# Reading a Nanobody Interface on HisF, One Mutation at a Time

Start with a tryptophan. It sits in a loop of the target, broad, flat and partly greasy, close to a lysine and a threonine. What should a binder place against such a residue? Keep that question in mind, because the rest of the site is just as mixed: a hydrophobic patch with a methionine at its heart, and charged residues around it.

The target is HisF from Blochmanniella pennsylvanica, the cyclase subunit of imidazole glycerol phosphate synthase, an enzyme of histidine biosynthesis.

Target sequence: MLAKRIIPCLDVGNNKVIKGIQFKDHKIVGDILELANRYAKSGADELVFYDITASPNDQVVNKRWISQIAKVINIPFCVAGGINTLKQAKQILASGADKISINSPALINPMLIQELADHLGTQCVVVSIDTWHNPQKKIYQVKCYTGDSTRAKITTWQTLDWVKKVQEYGAGEIVLNMMNQDGMKNGYDLDQLRNIRKHCQVPLIASGGAGTYQHFLEAFRDADVDGALAASVFHNQIIDIHKLKQFLNKEGIKIRLC

The binder is a nanobody, a single antibody domain that reaches its target largely through three loops, CDR1, CDR2 and CDR3. Residues are numbered sequentially along each chain.

Starting nanobody: QVQLQESGGGLVQAGGSLRLSCAASGSTSSIDIMGWYRQAPGKEREFVAAIFSEGIKNYADSVKGRFTISRDNAKNTVYLQMNSLKPEDTAVYYCAVGLKRRRSGLYWGQGTQVTVSS

Structure prediction before any mutation:
Amino acid sequence: MLAKRIIPCLDVGNNKVIKGIQFKDHKIVGDILELANRYAKSGADELVFYDITASPNDQVVNKRWISQIAKVINIPFCVAGGINTLKQAKQILASGADKISINSPALINPMLIQELADHLGTQCVVVSIDTWHNPQKKIYQVKCYTGDSTRAKITTWQTLDWVKKVQEYGAGEIVLNMMNQDGMKNGYDLDQLRNIRKHCQVPLIASGGAGTYQHFLEAFRDADVDGALAASVFHNQIIDIHKLKQFLNKEGIKIRLC
Amino acid sequence: QVQLQESGGGLVQAGGSLRLSCAASGSTSSIDIMGWYRQAPGKEREFVAAIFSEGIKNYADSVKGRFTISRDNAKNTVYLQMNSLKPEDTAVYYCAVGLKRRRSGLYWGQGTQVTVSS
């Protein structure tokens, strides 16, 4: 049995503060390095960085912060955002990231998953899925471009069908972003997680809805996820990662304490 | 193994149309997604369009509304109807095929040249 993972998520960008507030200049990048180092020392198992300012032409900035992160932490980290090609993914891994994550690019071109898995290995390829429970239709639908309100839309994919398809194409890990629960701190959609788990043969990461130690326990114990991704509960110090891991260990969850 | 053979490329004036075909042969029973990429001189290969065996279609933004992808599952053949062609569409067009199996990667055709004169 593999140990369960606690995974803080950090946004990166010129106009983004670590806690999701707008930022600009090198001082804000330095704050990300400090926060990343603090999470690694607090017992985080991995980190995820969403690069909200990534563009095809911003190669120097992306390389610097990635390589700087790689120098200050000794845990694996994943880079997401703006990855549309094999070349871009190779550059990110060469800069020191351990994994890359794609969302909308995979929905636009599912062959990208197969290309990345073939050249980089499945263990490097994370597919993030924004899942929306439609209350009228009583189905789970995949959304794309959810970070941009002018482009956000519901795709033709039901969530379970897309989960199956990305695995067939070589995704090595799936992050399920539960949009209805995101930011609410009322817990995860355990019914959905249990159902997805049955059809997910790769690591499954829960995202969206965590607010308490009990919510993490429910995801691990009741839905058998492999990791839990969260942002604001850690950034706002509502939950201390070390104490969370002690709680989970006491409750019988296999989790690394050092 | 899967072998891919493209056809239908050529020279056309701007505003014109071409239809590309790609026939798959060999071990074709596990083919799921078929599609097209293109590569202009000095540029990276880029996605154009794809179609799943169940008929779901995807297009790059640059070709949406002008190009139509279709397939004949019985013949294991994918088609790309290219209308309202622009000089910017000039490229070598590659057929690509993905199987249902993990880690199989993509199979590629040899490419067919499309040249759009102004």

The tryptophan is the target's Trp157. In the starting design, the binder's Phe52 and Ile56, both in CDR2, pack against it. In CDR1, the binder's Asp32 forms a salt bridge with the target's Lys165, while Ile33 rests on the target's Pro110, Met111 and Tyr169. In the framework, the binder's Glu44 pairs with the target's Lys87. CDR3 adds Leu106, against the target's Met111 and Gln114.

Structures and outcomes alike come from computation on the modelled interface; no experiment has tested them. Each mutation is made on the running best, which changes only when a design is predicted to be better.

## 1. Arginine 103 to glutamine

Is the arginine 103 to glutamine design better, worse, or the same as the running best for binding the target?

Prediction: Worse.

Arg103 is in the binder's CDR3, where it lightly touches the target's Asp118. Gln103 makes no lasting contact with the target. Elsewhere, the binder's Asp61 gains a salt bridge with the target's Arg151, yet the design still falls behind. A likely reason is charge: arginine is positive and suits an acidic neighbor, while glutamine is neutral. The starting design remains the running best.

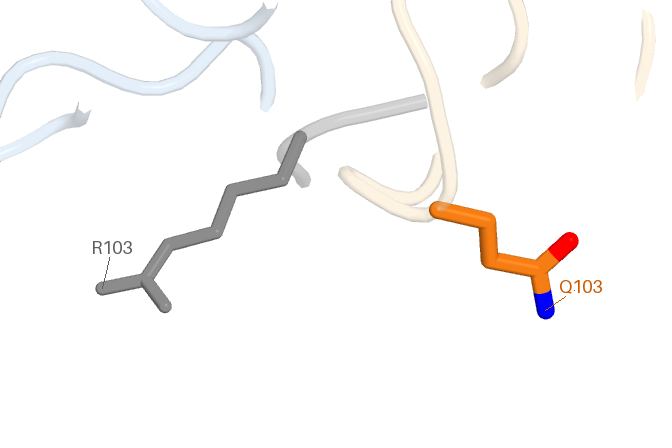
Arginine 103 to glutamine, with the old side chain in gray and the new one in orange; no target residue, which would be blue, is close enough to be drawn. Each close-up shows one of several predicted models, with close polar atoms joined by dashes; a bond that most other predictions lack is treated as absent in the text.

## 2. Glycine 35 to aspartate

How does glycine 35 to aspartate change binding to the target?

Prediction: It erodes binding badly.

Gly35, in CDR1, just brushes the target's Met111. With Asp35 in place, the model no longer settles on a trustworthy arrangement, so new contacts cannot be read from it. Glycine has no side chain; aspartate brings both bulk and a negative charge towards a hydrophobic methionine, which probably suits this spot poorly. Glycine stays.

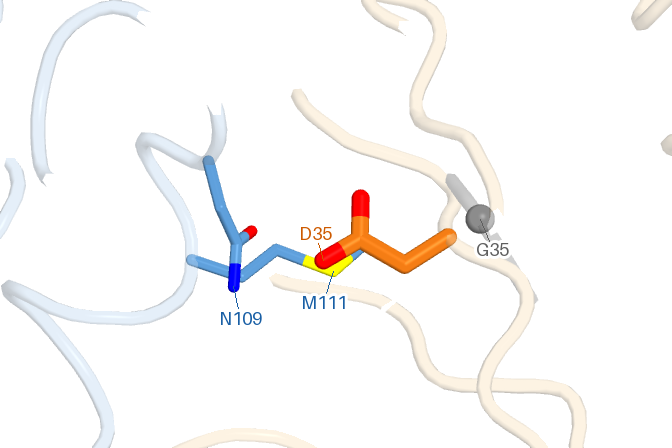
Glycine 35 to aspartate, laid onto the earlier design's pose, with the target's Asn109 and Met111.

## 3. Asparagine 58 to tyrosine

If asparagine 58 becomes tyrosine, does binding to the target suffer?

Prediction: Yes, and by a large margin.

Asn58, in CDR2, does two jobs: its side chain hydrogen-bonds to the backbone of the target's Leu107 and Ile108, and it packs against Ile108. Tyr58 packs on the target's Pro110 instead and gives up both jobs. The binder's Asp32 also loses its packing on the target's Tyr169. The new aromatic contact with Pro110 probably doesn't repay what is lost at Ile108. Asparagine stays.

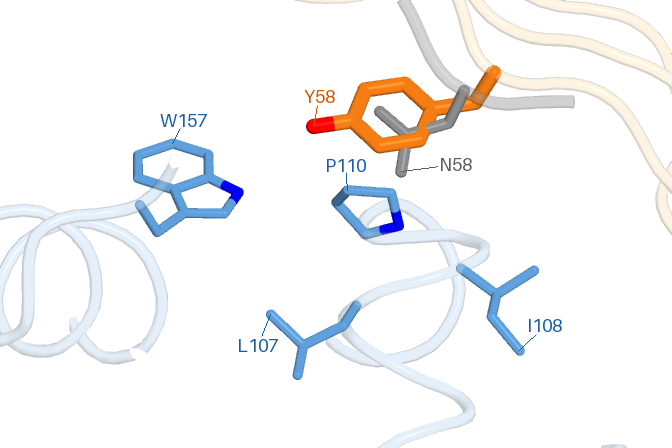
Asparagine 58 to tyrosine, with the target's Leu107, Ile108, Pro110 and Trp157.

## 4. Glutamate 54 to aspartate

Is the glutamate 54 to aspartate design better, worse, or the same as the running best?

Prediction: Better.

Glu54, in CDR2, only grazes the target's Lys165. Asp54 carries the same negative charge on a shorter side chain and keeps no steady contact at all. So where does the gain come from? The contacts don't say, and it is more honest to leave the question open than to invent an interaction. Asp54 is carried forward in the new running best.

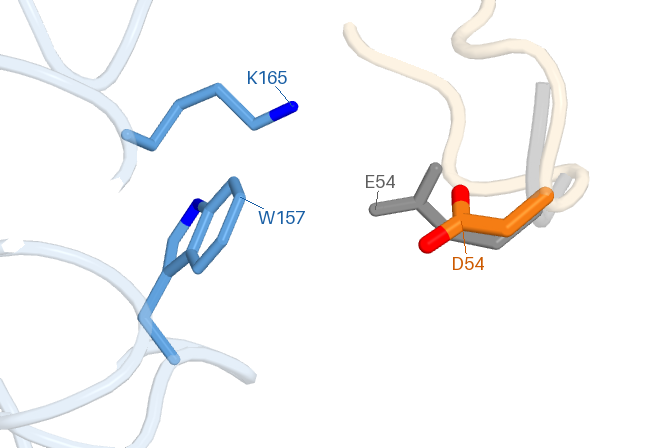
Glutamate 54 to aspartate, with the target's Trp157 and Lys165.

## 5. Tyrosine 59 to leucine

How does tyrosine 59 to leucine change binding to the target?

Prediction: It erodes binding severely.

Tyr59, in CDR2, has only a faint contact with the target's Ile108, and Leu59 has no steady one. Leucine is hydrophobic, but it lacks tyrosine's aromatic ring and hydroxyl group. Losing so slight a touch hardly accounts for so large a drop, and the listed contacts offer no fuller explanation. Tyrosine stays.

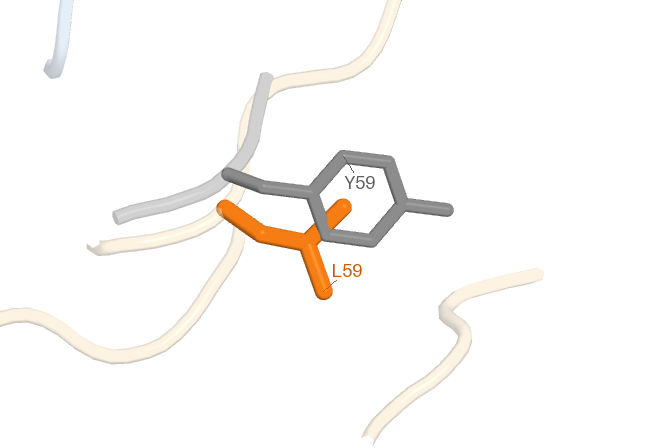
Tyrosine 59 to leucine; no target residue is close enough to be drawn.

## 6. Arginine 102 to lysine

If arginine 102 becomes lysine, does binding to the target suffer?

Prediction: No, it holds about steady.

Arg102, in CDR3, lies beside the target's Glu168, with light touches on Thr122 and Gly170. Lys102 keeps only the light touch on Glu168, and the binder's Ile33 loses its packing on the target's Tyr169. Both side chains are positive, which may be why the swap is tolerated next to an acidic residue. With no clear gain, the running best keeps arginine.

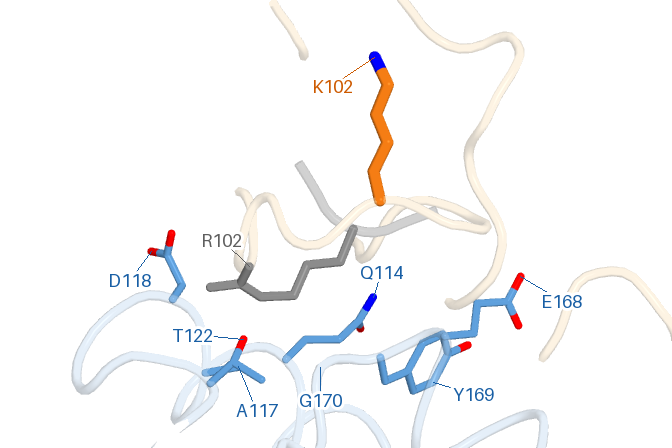
Arginine 102 to lysine, with the target's Gln114, Ala117, Asp118, Thr122, Glu168, Tyr169 and Gly170.

## 7. Glycine 98 to serine with glycine 105 to tyrosine

With both CDR3 mutations made together, is the design better, worse, or the same as the running best?

Prediction: Far worse.

Gly98 lightly touches the target's Gln114; Gly105 lightly touches Gln114 and Asp118. The model of the double mutant is too uncertain to show what Ser98 and Tyr105 do. Both mutations add a side chain where there was none, and crowding is a plausible cause. The pair is never separated here, so neither mutation can be blamed alone. Both glycines stay.

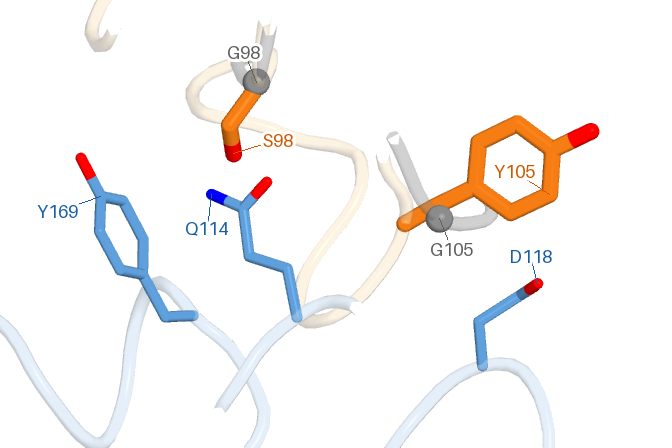
Glycine 98 to serine and glycine 105 to tyrosine, laid onto the earlier design's pose, with the target's Gln114, Asp118 and Tyr169.

## 8. Glycine 98 to alanine with serine 104 to threonine

How do glycine 98 to alanine and serine 104 to threonine, made together, change binding?

Prediction: They erode binding heavily.

Gly98 again starts with its slight contact on the target's Gln114, and Ser104, also in CDR3, lightly meets Asp118. Once more the model offers no reliable placement for the new residues. Each mutation adds only a little bulk, so tight space is a possible reason, but the two effects cannot be told apart. Neither mutation is kept.

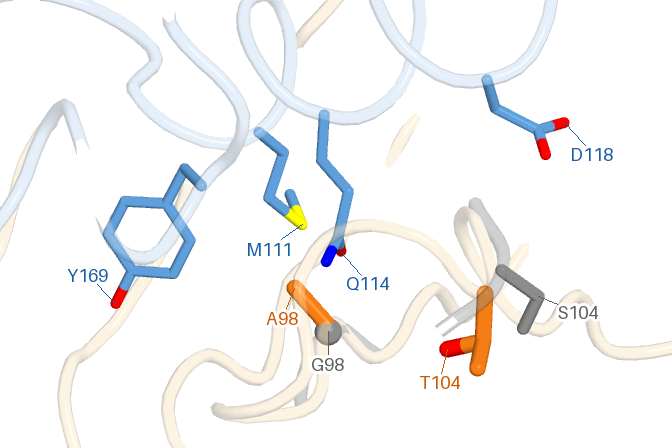
Glycine 98 to alanine and serine 104 to threonine, with the target's Met111, Gln114, Asp118 and Tyr169.

## 9. Glycine 35 to leucine with alanine 96 to aspartate

If glycine 35 becomes leucine and alanine 96 becomes aspartate, does binding suffer?

Prediction: Yes, very much so.

Gly35 in CDR1 and Ala96 in CDR3 both lightly touch the target's Met111. The altered design has no dependable modelled pose. Leucine adds bulk, and aspartate adds bulk and charge, near that one methionine; either could be harmful, and this trial cannot say which matters more. Glycine and alanine stay.

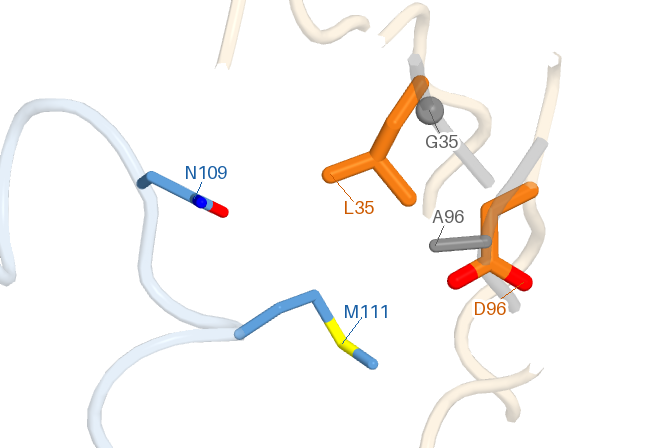
Glycine 35 to leucine and alanine 96 to aspartate, with the target's Asn109 and Met111.

## 10. Arginine 102 to histidine

Is the arginine 102 to histidine design better, worse, or the same as the running best?

Prediction: Far worse.

Arg102 has light contacts with the target's Thr122, Glu168 and Gly170. His102 lightly touches Gln114 and Glu168. Compare this with lysine at the same position, which holds about steady. Lysine is reliably positive; histidine is mostly neutral near neutral pH. A dependable positive charge beside Glu168 is therefore a reasonable explanation, though not a proven one. Arginine stays.

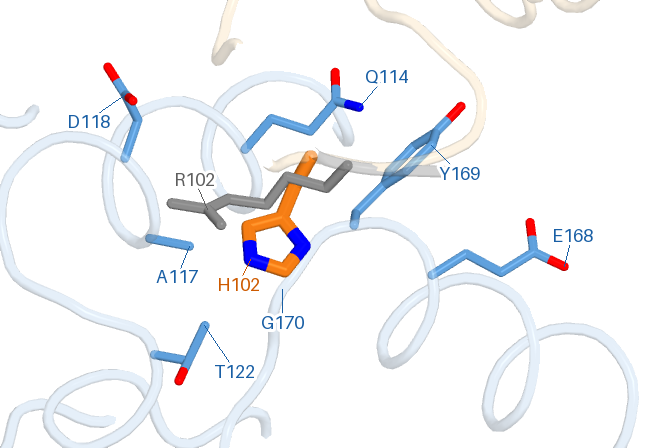
Arginine 102 to histidine, with the target's Gln114, Ala117, Asp118, Thr122, Glu168, Tyr169 and Gly170.

## 11. Isoleucine 56 to arginine

How does isoleucine 56 to arginine change binding to the target?

Prediction: It boosts binding.

Here is the opening tryptophan again. In the running best, Ile56 in CDR2 has only a light contact with the target's Trp157. Arg56 packs on Trp157 and also hydrogen-bonds to the target's Thr156. Arginine is long and polar, so it can plausibly serve both neighbors, where isoleucine offers only a hydrophobic surface. Arg56 joins Asp54 in the new running best.

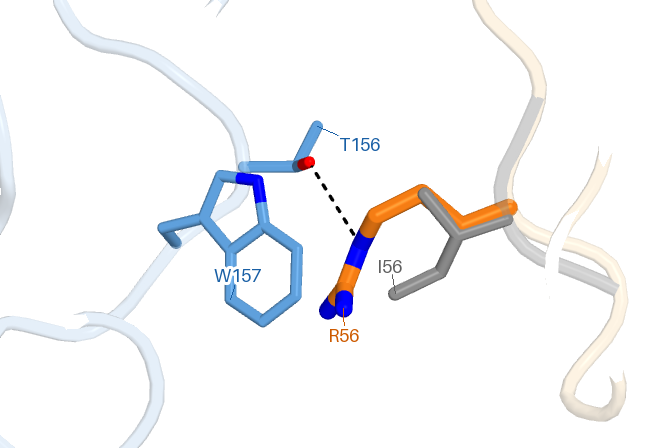
Isoleucine 56 to arginine, with the target's Thr156 and Trp157.

## 12. Asparagine 58 to arginine

If asparagine 58 becomes arginine, does binding to the target suffer?

Prediction: Yes, binding suffers.

Asn58 hydrogen-bonds to the backbone of the target's Leu107 and Ile108 and packs on Ile108. Arg58 keeps only the hydrogen bond to Leu107's backbone. Nearby, the binder's Arg56 loses its hydrogen bond to the target's Thr156. As with tyrosine, packing on Ile108 disappears, and that shared loss may be part of the reason. Asparagine stays for now.

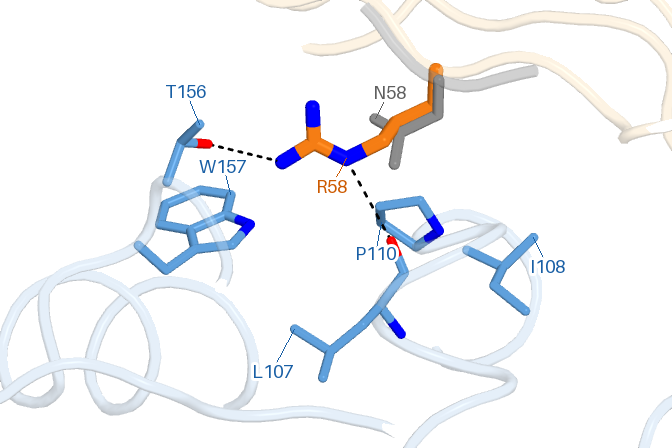
Asparagine 58 to arginine, with the target's Leu107, Ile108, Pro110, Thr156 and Trp157.

## 13. Phenylalanine 52 to methionine with asparagine 58 to phenylalanine

With both CDR2 mutations made together, is the design better, worse, or the same as the running best?

Prediction: Better.

Met52 packs on the same four target residues as Phe52: Pro110, Trp157, Lys165 and Tyr169. Phe58 gives up asparagine's hydrogen bonds but, unlike Tyr58 or Arg58, keeps packing on Ile108 while also packing on Pro110. The binder's Ala50 gains packing on the target's Met111, and Phe47 loses its packing on Ile108. Added hydrophobic contact may help, but the gain belongs to the pair. Met52 and Phe58 are both carried forward.

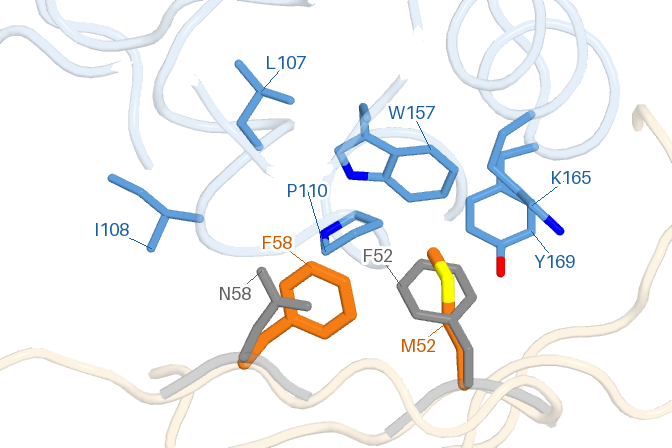
Phenylalanine 52 to methionine and asparagine 58 to phenylalanine, with the target's Leu107, Ile108, Pro110, Trp157, Lys165 and Tyr169.

## 14. Lysine 100 to arginine

How does lysine 100 to arginine change binding to the target?

Prediction: It leaves binding about as it is.

Lys100, in CDR3, lightly touches the target's Glu168, and so does Arg100. The positive charge is preserved, which fits the small effect. Around it, the binder's Arg102 gains a hydrogen bond to the backbone of the target's Ala171, while Ala50 loses its packing on Met111. The running best keeps lysine.

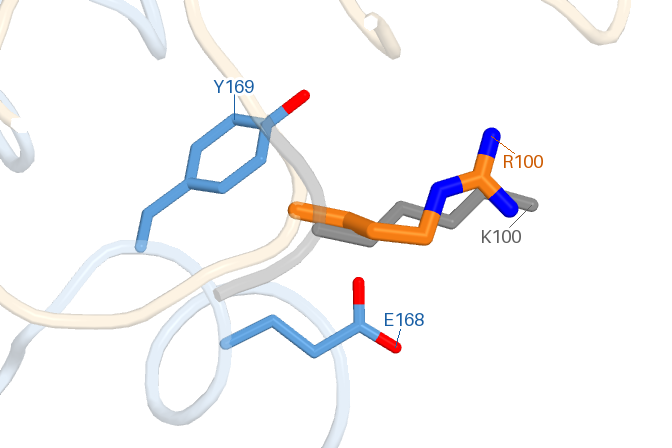
Lysine 100 to arginine, with the target's Glu168 and Tyr169.

## 15. Isoleucine 33 to tyrosine

If isoleucine 33 becomes tyrosine, does binding to the target suffer?

Prediction: Yes, drastically.

Ile33, in CDR1, packs against the target's Pro110, Met111 and Tyr169. For Tyr33 the model finds no arrangement worth trusting. Tyrosine is larger and carries a polar hydroxyl, so it may fit poorly where a compact hydrophobic side chain already has three partners. Isoleucine stays.

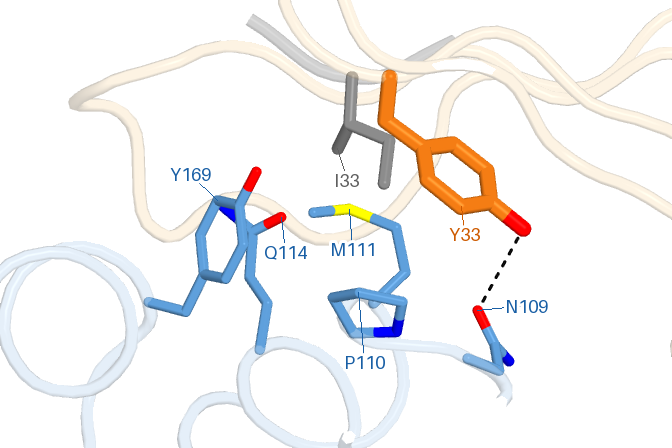
Isoleucine 33 to tyrosine, with the target's Asn109, Pro110, Met111, Gln114 and Tyr169.

## 16. Glycine 35 to asparagine

Is the glycine 35 to asparagine design better, worse, or the same as the running best?

Prediction: Far worse.

Asn35 packs on the target's Met111, more contact than Gly35 ever makes, and the backbone of the binder's Gly105 gains a hydrogen bond to the target's Asp118. But the neighbors pay: Ile33 loses Tyr169, Ala50 loses Met111, and Arg103 loses its packing on Thr122. The added bulk probably disturbs the surrounding fit. Glycine stays.

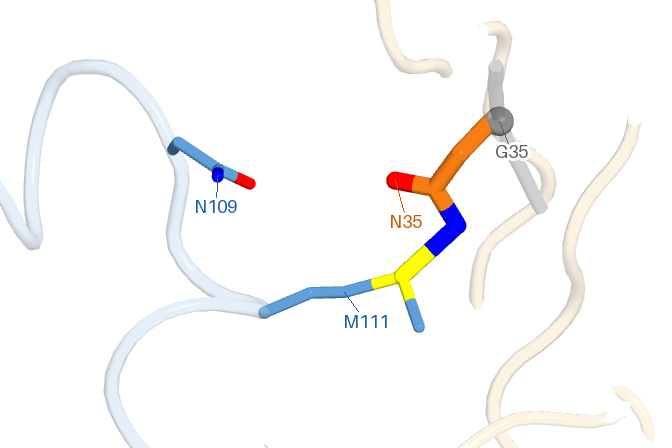
Glycine 35 to asparagine, with the target's Asn109 and Met111.

## 17. Alanine 96 to glycine

How does alanine 96 to glycine change binding to the target?

Prediction: It leaves binding about as it is.

Ala96 and Gly96 both touch the target's Met111 only lightly. The binder's Tyr37 gains a hydrogen bond to the target's Glu115, while Arg103 loses its packing on Thr122. Removing one small methyl group changes little here, in keeping with so light a contact. The running best keeps alanine.

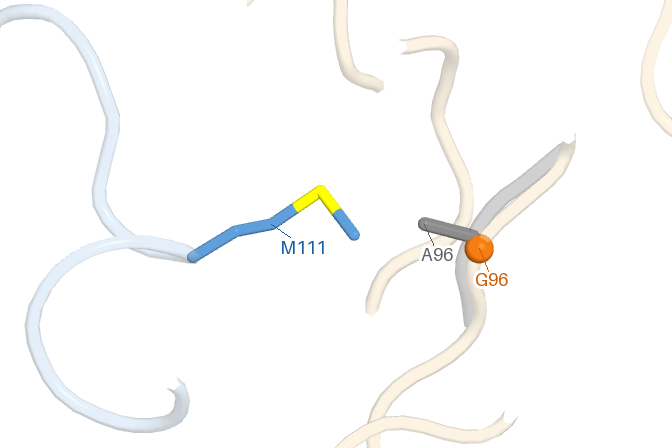
Alanine 96 to glycine, with the target's Met111.

## The overall best design

The overall best is the design reached with phenylalanine 52 to methionine and asparagine 58 to phenylalanine, added to glutamate 54 to aspartate and isoleucine 56 to arginine. It is predicted to bind far better than the starting design, and its modelled interface is a confident one.

Final nanobody: QVQLQESGGGLVQAGGSLRLSCAASGSTSSIDIMGWYRQAPGKEREFVAAIMSDGRKFYADSVKGRFTISRDNAKNTVYLQMNSLKPEDTAVYYCAVGLKRRRSGLYWGQGTQVTVSS

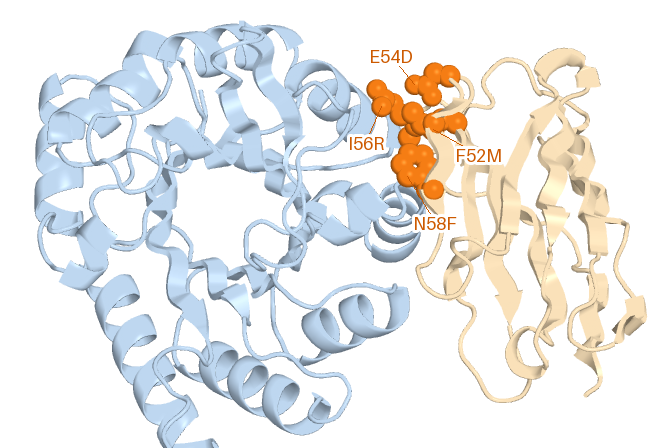
The whole final complex, with the target in pale blue, the binder in pale orange, and the side chains that differ from the start as orange spheres.

## What this target wants from a binder

Around the target's Pro110, Met111 and Tyr169, the predictions favor a compact hydrophobic residue at binder position 33: isoleucine does well and tyrosine does not. Position 35 favors glycine. Aspartate and asparagine each fail there alone, and leucine fails in company with a second mutation. Position 96 accepts alanine or glycine; aspartate there is suspect, but was tried only alongside that leucine.

In CDR2, arginine at position 56 is favored for pairing Trp157 with Thr156. At position 58, the predictions disfavor tyrosine and arginine, which lose packing on Ile108. Phenylalanine keeps it, but its success comes with methionine 52, so the credit is shared. Aspartate is favored at 54 and tyrosine at 59, for reasons the contacts leave unclear.

In CDR3, keep positive charge near the acidic residues. Arginine or lysine serves at positions 100 and 102, histidine at 102 does not, and arginine is preferred to glutamine at 103. Leave glycine at 98 as a precaution: both designs that change it fare far worse, though each carries a second mutation.

Other contacts look worth preserving but are untested here: the binder's Asp32 with Lys165 and Tyr169, Glu44 with Lys87, Tyr37 with Asn109, and Leu106 against Met111 and Gln114. Above all, avoid adding bulk or negative charge beside Met111, and don't assume that one more contact means a better predicted binder.